A tryptophan set among polar and charged side chains marks this largely helical site on the lysozyme inhibitor LprI-like N-terminal domain-containing protein from Sphingomonas. The binder is an 82-residue minibinder. All structures and binding outcomes here are computed predictions, not measurements.

Target sequence: MIALVLMLAAGNCGDKPNQTAMTMCQRAVASAADVEMNQVWRRVRAVMQAADRSASSKPAKAGNVAALLASQRTWLTFRDAECRIESYEWRGGSMQPFTENQCLTQVTRSRTQQLREMLSWQR

Starting binder sequence: MPDFEIGFTVTRETAERFAEFLRREYPDSRLIRRYVRELEEEIRETPEDEPIYFVAYVGSEEDAERLLEAVERFRRENRREQ

Modelled complex:
Amino acid sequence: MIALVLMLAAGNCGDKPNQTAMTMCQRAVASAADVEMNQVWRRVRAVMQAADRSASSKPAKAGNVAALLASQRTWLTFRDAECRIESYEWRGGSMQPFTENQCLTQVTRSRTQQLREMLSWQR
Amino acid sequence: MPDFEIGFTVTRETAERFAEFLRREYPDSRLIRRYVRELEEEIRETPEDEPIYFVAYVGSEEDAERLLEAVERFRRENRREQ
Repeated sequence: MIALVLMLAAGNCGDKPNQTAMTMCQRAVASAADVEMNQVWRRVRAVMQAADRSASSKPAKAGNVAALLASQRTWLTFRDAECRIESYEWRGGSMQPFTENQCLTQVTRSRTQQLREMLSWQR
Repeated sequence: MPDFEIGFTVTRETAERFAEFLRREYPDSRLIRRYVRELEEEIRETPEDEPIYFVAYVGSEEDAERLLEAVERFRRENRREQ
């Protein structure tokens, strides 16, 4: 049931019968988005690490992993801050956690696509 | 093989607070104690400047729901304190 529900919940958490159920549904969808991002991240990091190894004698082409890490740290801070301020439309209310989880899902999926784009750089 | 993957990506500081929260709020849960041990190992093995990319693997729907609920409880408390 949960595996099927996780697949079906991607666009339908707003249809749950109460706000707690909506929040938990969207929490699961955000969790799945983190899992997908982590999978793509590992591939991108490996590609950038290989680029750094290939640049060991060419300093101007080094630093790929360091730049990637700085980008990801900055993005993570942005994601958390952005989704907090978006949730403030419902601050103190029962919809705040659902709204935050929707934002986390959307921003994380967008980042995953940016990371996937990086894989095409070294073709 | 686990049937469910529960992902959680946060800064190191947040991961450390989450581990402390889980120890405090779920002292008697065997599932949560295992999850905390795995999270703390990930924190230890992750380079200092890298975010914590943690994925828990669980074998049942019930366990997945319990972990997701714990994550949501933590995020609710964390929102109030920030």

The binder's first strand makes backbone hydrogen bonds to the target, its second strand and the preceding loop lie around target Trp41 and Leu76, and its third helix passes target Arg27. Each mutant is compared with the parent sequence, meaning the best design up to that point.

Swapping binder Asp49 to Arg, in the loop before the second strand, leaves predicted binding about the same. The backbone hydrogen bond to target Arg73 survives, although two positive side chains now lie close together. The backbone may matter more here than the charge. The parent sequence keeps Asp49.

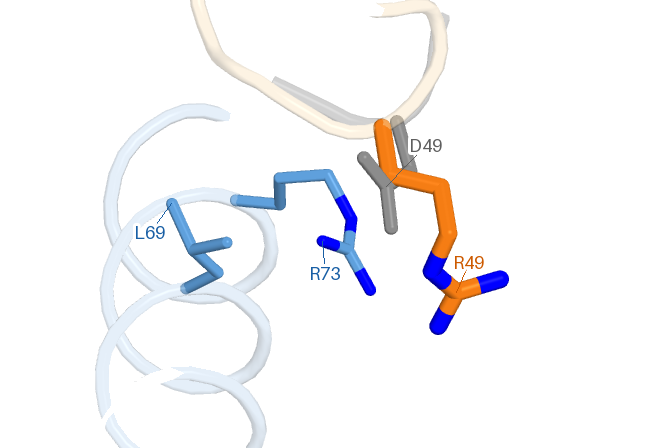
Binder Asp49 to Arg is shown near target Leu69 and Arg73, with the old side chain gray, the new one orange and target residues blue. Dashes in these pictures mark polar contacts in a single prediction; the discussion ignores those that don't recur across predictions.

At the binder's C-terminus, Gln82 to Arg comes out level in the prediction. The glutamine has no consistent partner on the target, and the arginine only grazes target Arg84, so little appears to be gained or lost. Gln82 stays.

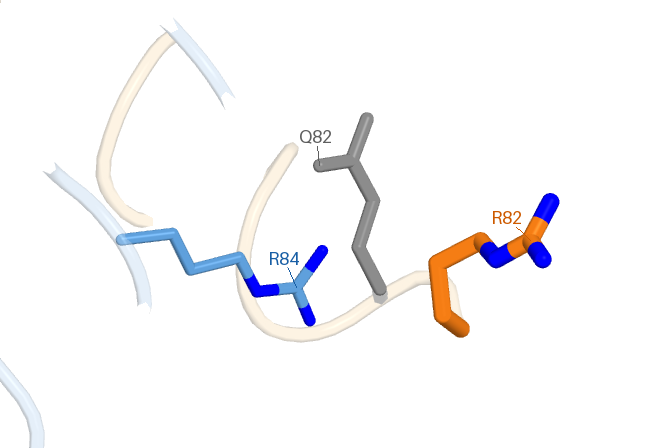
Binder Gln82 to Arg is shown beside target Arg84.

The mutant with Asn78 to Asp, in the binder's third helix, comes out ahead in the prediction. A neutral amide becomes a negative carboxylate of similar size, but neither side chain holds a lasting contact with the target, so the contacts do not explain the gain. Asp78 enters the parent sequence.

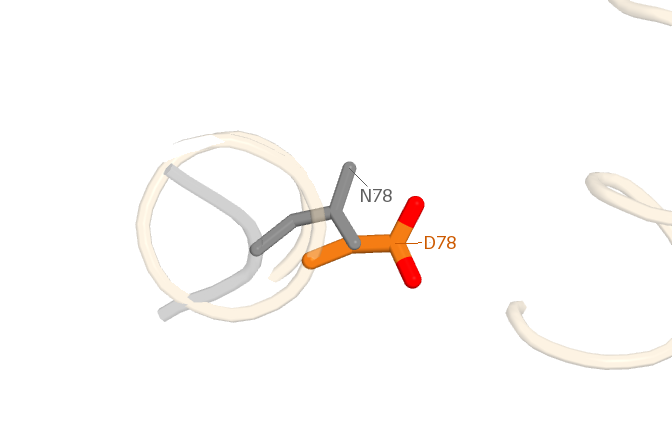
Binder Asn78 to Asp is shown with no target residue near enough to be drawn.

With Val71 to Tyr in the same helix, the design is expected to be a stronger binder. Both residues rest against target Arg27, but an aromatic ring offers an arginine a broader surface and the possibility of cation-π attraction, which may account for the gain. Binder Arg75 also forms a salt bridge with target Glu100, while trading the nearby positive charge of target Arg79 for that of target Arg84. Tyr71 is carried forward.

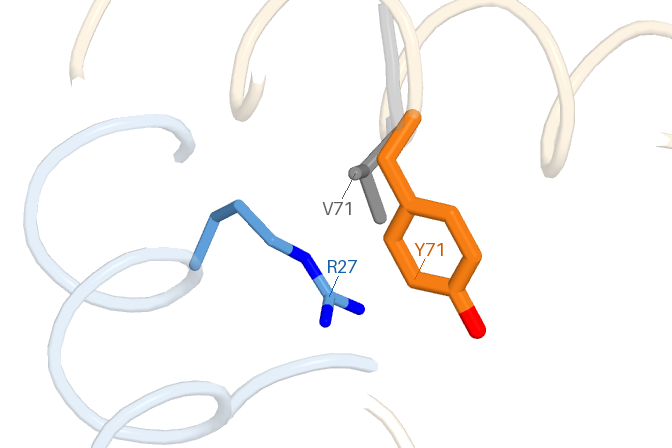
Binder Val71 to Tyr is shown with target Arg27.

Further along that helix, binder Arg76 to Glu moves the design ahead in the prediction. The arginine lies against target Pro97, which the glutamate hardly reaches. However, binder Arg79 now settles onto that proline, and binder Asp78 gains a salt bridge with target Arg84. The benefit may be indirect, with an acid in this arginine-rich stretch helping its neighbours meet the target. Glu76 joins the parent sequence.

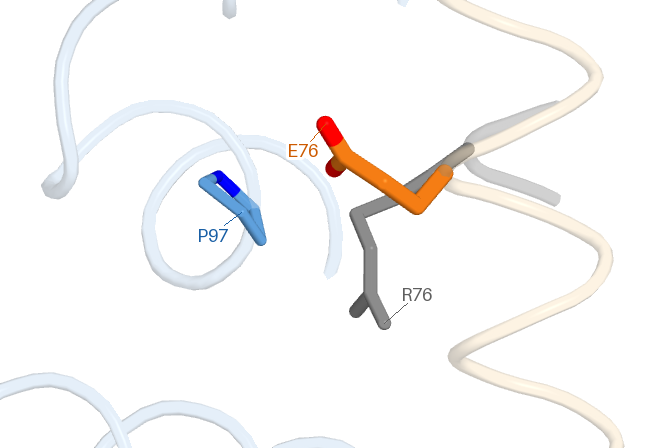
Binder Arg76 to Glu is shown next to target Pro97.

Changing Ile6 to Gln in the binder's first strand is expected to give a weaker binder. Either residue only brushes target Ser31 and Val35. Elsewhere, binder Val55 meets target Val35, while binder Glu72 loses a salt bridge with target Arg27 and binder Arg75 moves away from that arginine. Branched, hydrophobic isoleucine suits a strand, so its role may be to support the binder's own shape. Ile6 is retained.

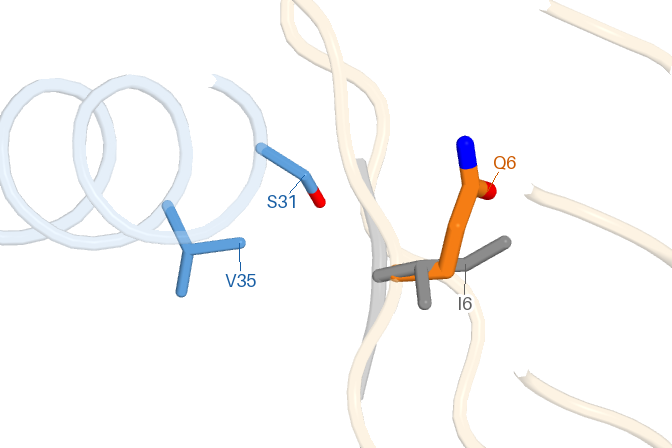
Binder Ile6 to Gln is shown with target Ser31 and Val35.

In the second strand, binder Tyr53 to Glu falls behind in the prediction. The tyrosine fits against target Asn38 and Trp41 and hydrogen-bonds to target Gln72. Glutamate keeps the Asn38 contact and finds a salt bridge with target Arg42, but gives up Trp41 and Gln72, and binder Thr11 comes off target Leu76. A new charge pair apparently cannot replace the ring and its hydroxyl, and Tyr53 remains.

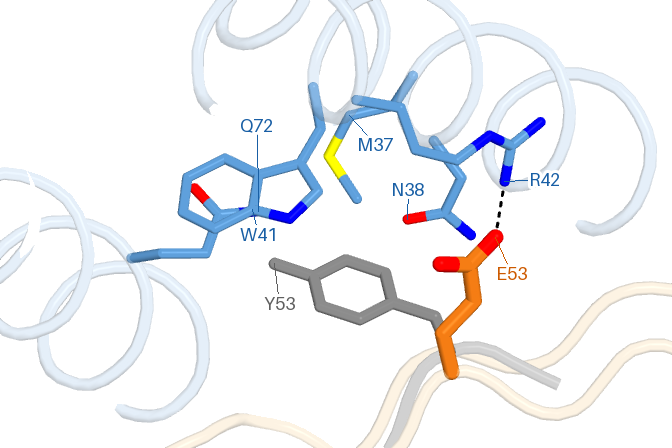
Binder Tyr53 to Glu is shown among target Met37, Asn38, Trp41, Arg42 and Gln72.

The prediction places binder Gly7 to Ser, in the first strand, behind the parent sequence. Serine preserves the backbone hydrogen bond to target Ser31, adds hydrogen bonds to target Asp34 and Asn38, and presses against target Asp34 and Val35. Binder Thr9 also gains a hydrogen bond to Asp34. Yet binder Tyr53 shifts its hydrogen bond from target Gln72 to Trp41, and binder Glu72 loses its salt bridge with target Arg27. Even a small side chain may alter how the strand seats, so Gly7 is kept.

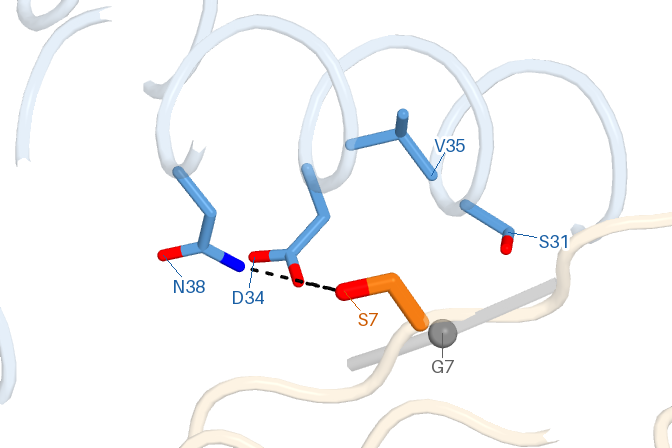
Binder Gly7 to Ser is shown with target Ser31, Asp34, Val35 and Asn38.

One position along, binder Phe8 to Arg comes out far behind in the prediction. Phenylalanine only skims target Asp34, and arginine makes glancing contacts with target Arg27, Ala30, Ser31, Asp34 and Asn101. The third helix's contacts change too: binder Leu68 and Tyr71 leave target Ala28 and Arg27, while binder Glu65 and Glu72 lean on target Met24 and Arg27, respectively. Binder Tyr53 loses its bond to target Gln72. The phenyl ring may provide hydrophobic packing that holds strand and helix in position, a poor role for a charged residue. The swap is dropped.

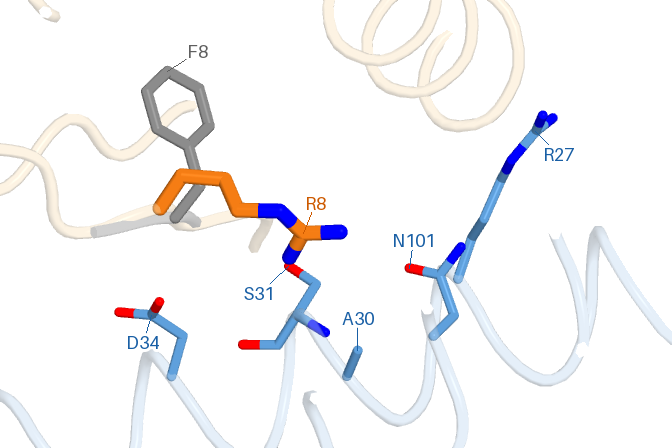
Binder Phe8 to Arg is shown among target Arg27, Ala30, Ser31, Asp34 and Asn101.

The mutant carrying Phe8 to Gln is expected to be a weaker binder. Where phenylalanine scarcely meets the target, glutamine hydrogen-bonds to target Arg27 and Asp34. Binder Thr9 gains a bond to Asp34 as well, but the salt bridge from binder Glu72 to Arg27 disappears. Both polar replacements thus suggest that hydrophobic bulk is worth more here than added polar contacts. Phe8 stays in the parent sequence.

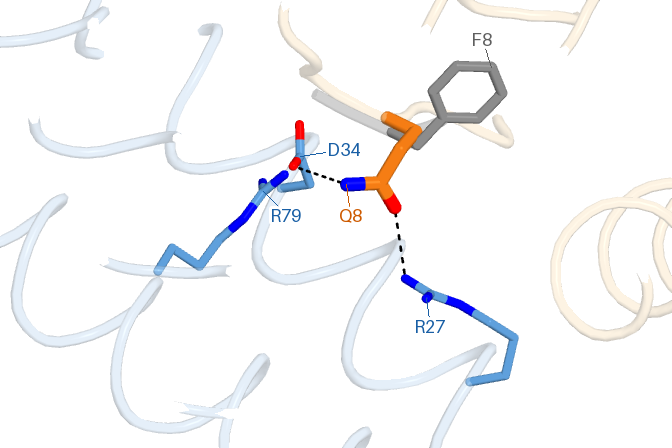
Binder Phe8 to Gln is shown with target Arg27, Asp34 and Arg79.

Back in the third helix, binder Asp78 to Arg makes no clear difference to predicted binding. The salt bridge with target Arg84 is lost, and the arginine finds no stable partner on the target. That bridge therefore seems dispensable, and negative charge alone is an unlikely explanation for the earlier gain at this position. Asp78 is retained.

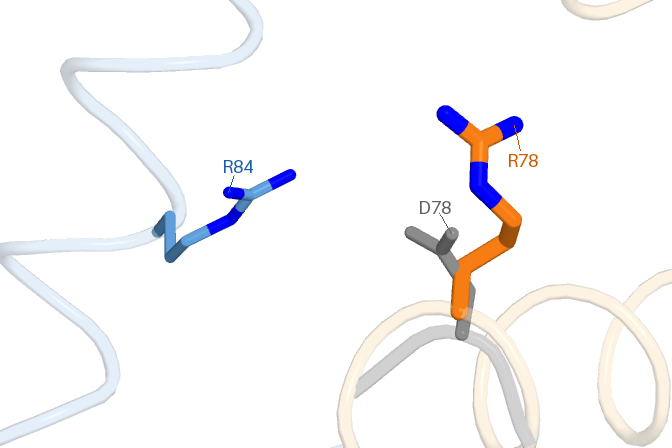
Binder Asp78 to Arg is shown near target Arg84.

Binder Gln82 to Lys is expected to bind about as well as the parent sequence. In this background the terminal glutamine hydrogen-bonds to target Arg84, whereas lysine lightly touches target Arg84, Tyr88 and Arg91. With arginine also tolerated, this chain end probably contributes little. The swap is not adopted.

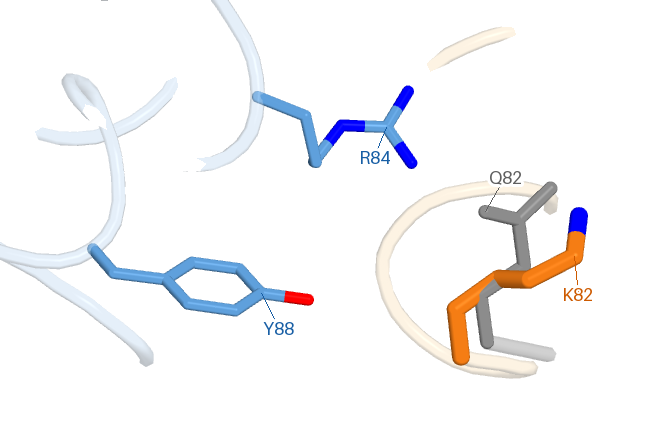
Binder Gln82 to Lys is shown with target Arg84 and Tyr88.

A much weaker binder is predicted for Pro51 to Tyr, just before the binder's second strand. Proline nestles against target Arg73 and Leu76. Tyrosine keeps Leu76 but reaches target Trp41 and Gln72 and hydrogen-bonds to target Asn38. Binder Tyr53 in turn loses Trp41 and Gln72 and moves onto target Val35. The new ring appears to displace the existing one, and the loop may also miss proline's rigidity. Pro51 is kept.

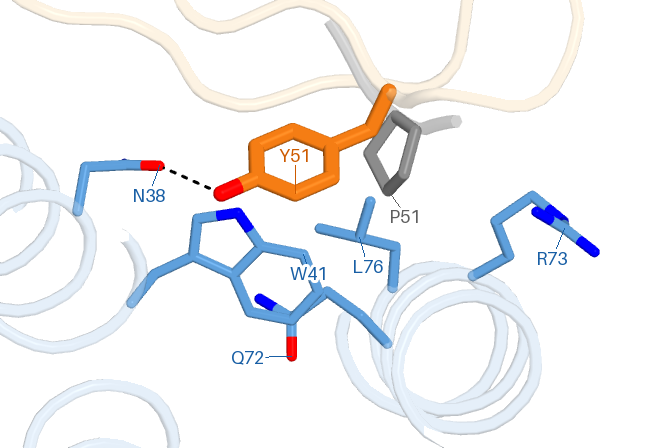
Binder Pro51 to Tyr is shown among target Asn38, Trp41, Gln72, Arg73 and Leu76.

In the first strand, binder Glu5 to Thr leaves the prediction essentially unchanged. Both side chains sit against target Val35, suggesting that this contact needs neither glutamate's length nor its charge. The parent sequence keeps Glu5.

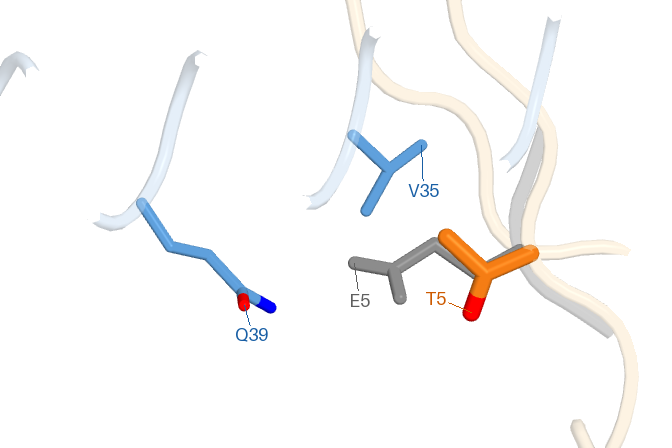
Binder Glu5 to Thr is shown beside target Val35 and Gln39.

The loop swap of binder Glu50 to Arg puts the design far behind in the prediction. Contact with target Leu69 persists, but the salt bridge with target Arg45 gives way to a close approach of positive charges, and binder Glu72 loses its bridge to target Arg27. Turning attraction into repulsion is the likely cost. Glu50 remains.

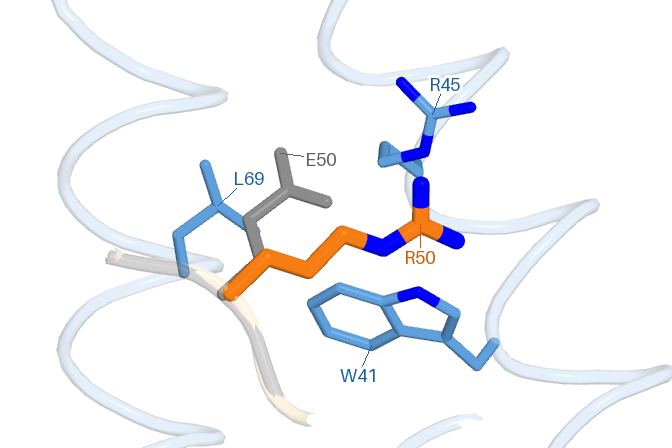
Binder Glu50 to Arg is shown with target Trp41, Arg45 and Leu69.

Next to it, binder Asp49 to Glu is on a par with the parent sequence in the prediction. Aspartate here lies against target Arg73 and forms both a salt bridge and a backbone hydrogen bond with it. Glutamate retains only the backbone bond, which arginine also kept, so the side chain again seems secondary. Asp49 stays.

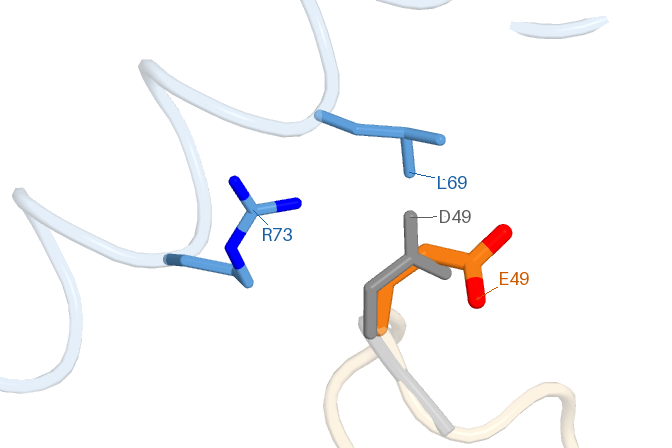
Binder Asp49 to Glu is shown near target Leu69 and Arg73.

The best design of the series combines Val71 to Tyr, Arg76 to Glu and Asn78 to Asp. It comes out far ahead of the starting sequence in the prediction, and its interface is modelled with confidence.

Final binder sequence: MPDFEIGFTVTRETAERFAEFLRREYPDSRLIRRYVRELEEEIRETPEDEPIYFVAYVGSEEDAERLLEAYERFREEDRREQ

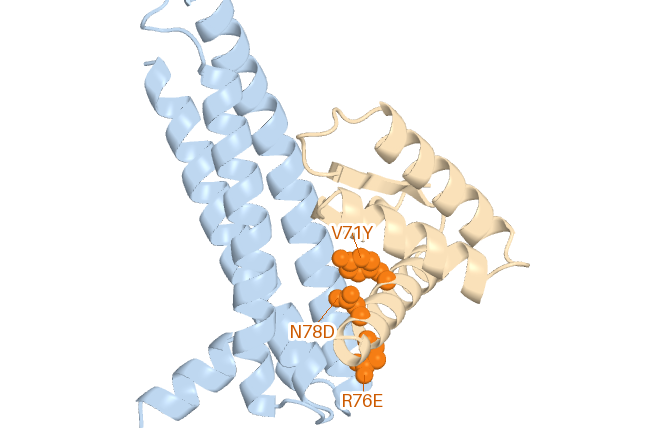
The whole final complex is shown with the target pale blue, the binder pale orange and side chains that differ from the start as orange spheres.

Against this target, the predictions favor a first strand that makes backbone hydrogen bonds from binder Gly7 to target Ser31 and from binder Thr9 to target Asp34 and Arg79. They prefer glycine at binder position 7 and hydrophobic residues at 6 and 8, although the latter two hardly meet the target. Around the tryptophan, they favor an acid at binder position 50 facing target Arg45, a compact proline at 51 against target Arg73 and Leu76, and a tyrosine at 53 reaching target Trp41 and Gln72.

In the binder's third helix, the predictions favor tyrosine at 71 against target Arg27, glutamate over arginine at 76, and aspartate over asparagine at 78, though arginine does about as well there. The salt bridge from binder Glu72 to target Arg27 vanishes in several mutants that fall behind, but no swap tests it directly. Binder positions 5, 49 and 82 tolerate the swaps tried. The changes to avoid, as modelled, are a positive charge facing target Arg45, removing or crowding the ring of binder Tyr53, and polar side chains at binder positions 6 to 8, even when they add hydrogen bonds.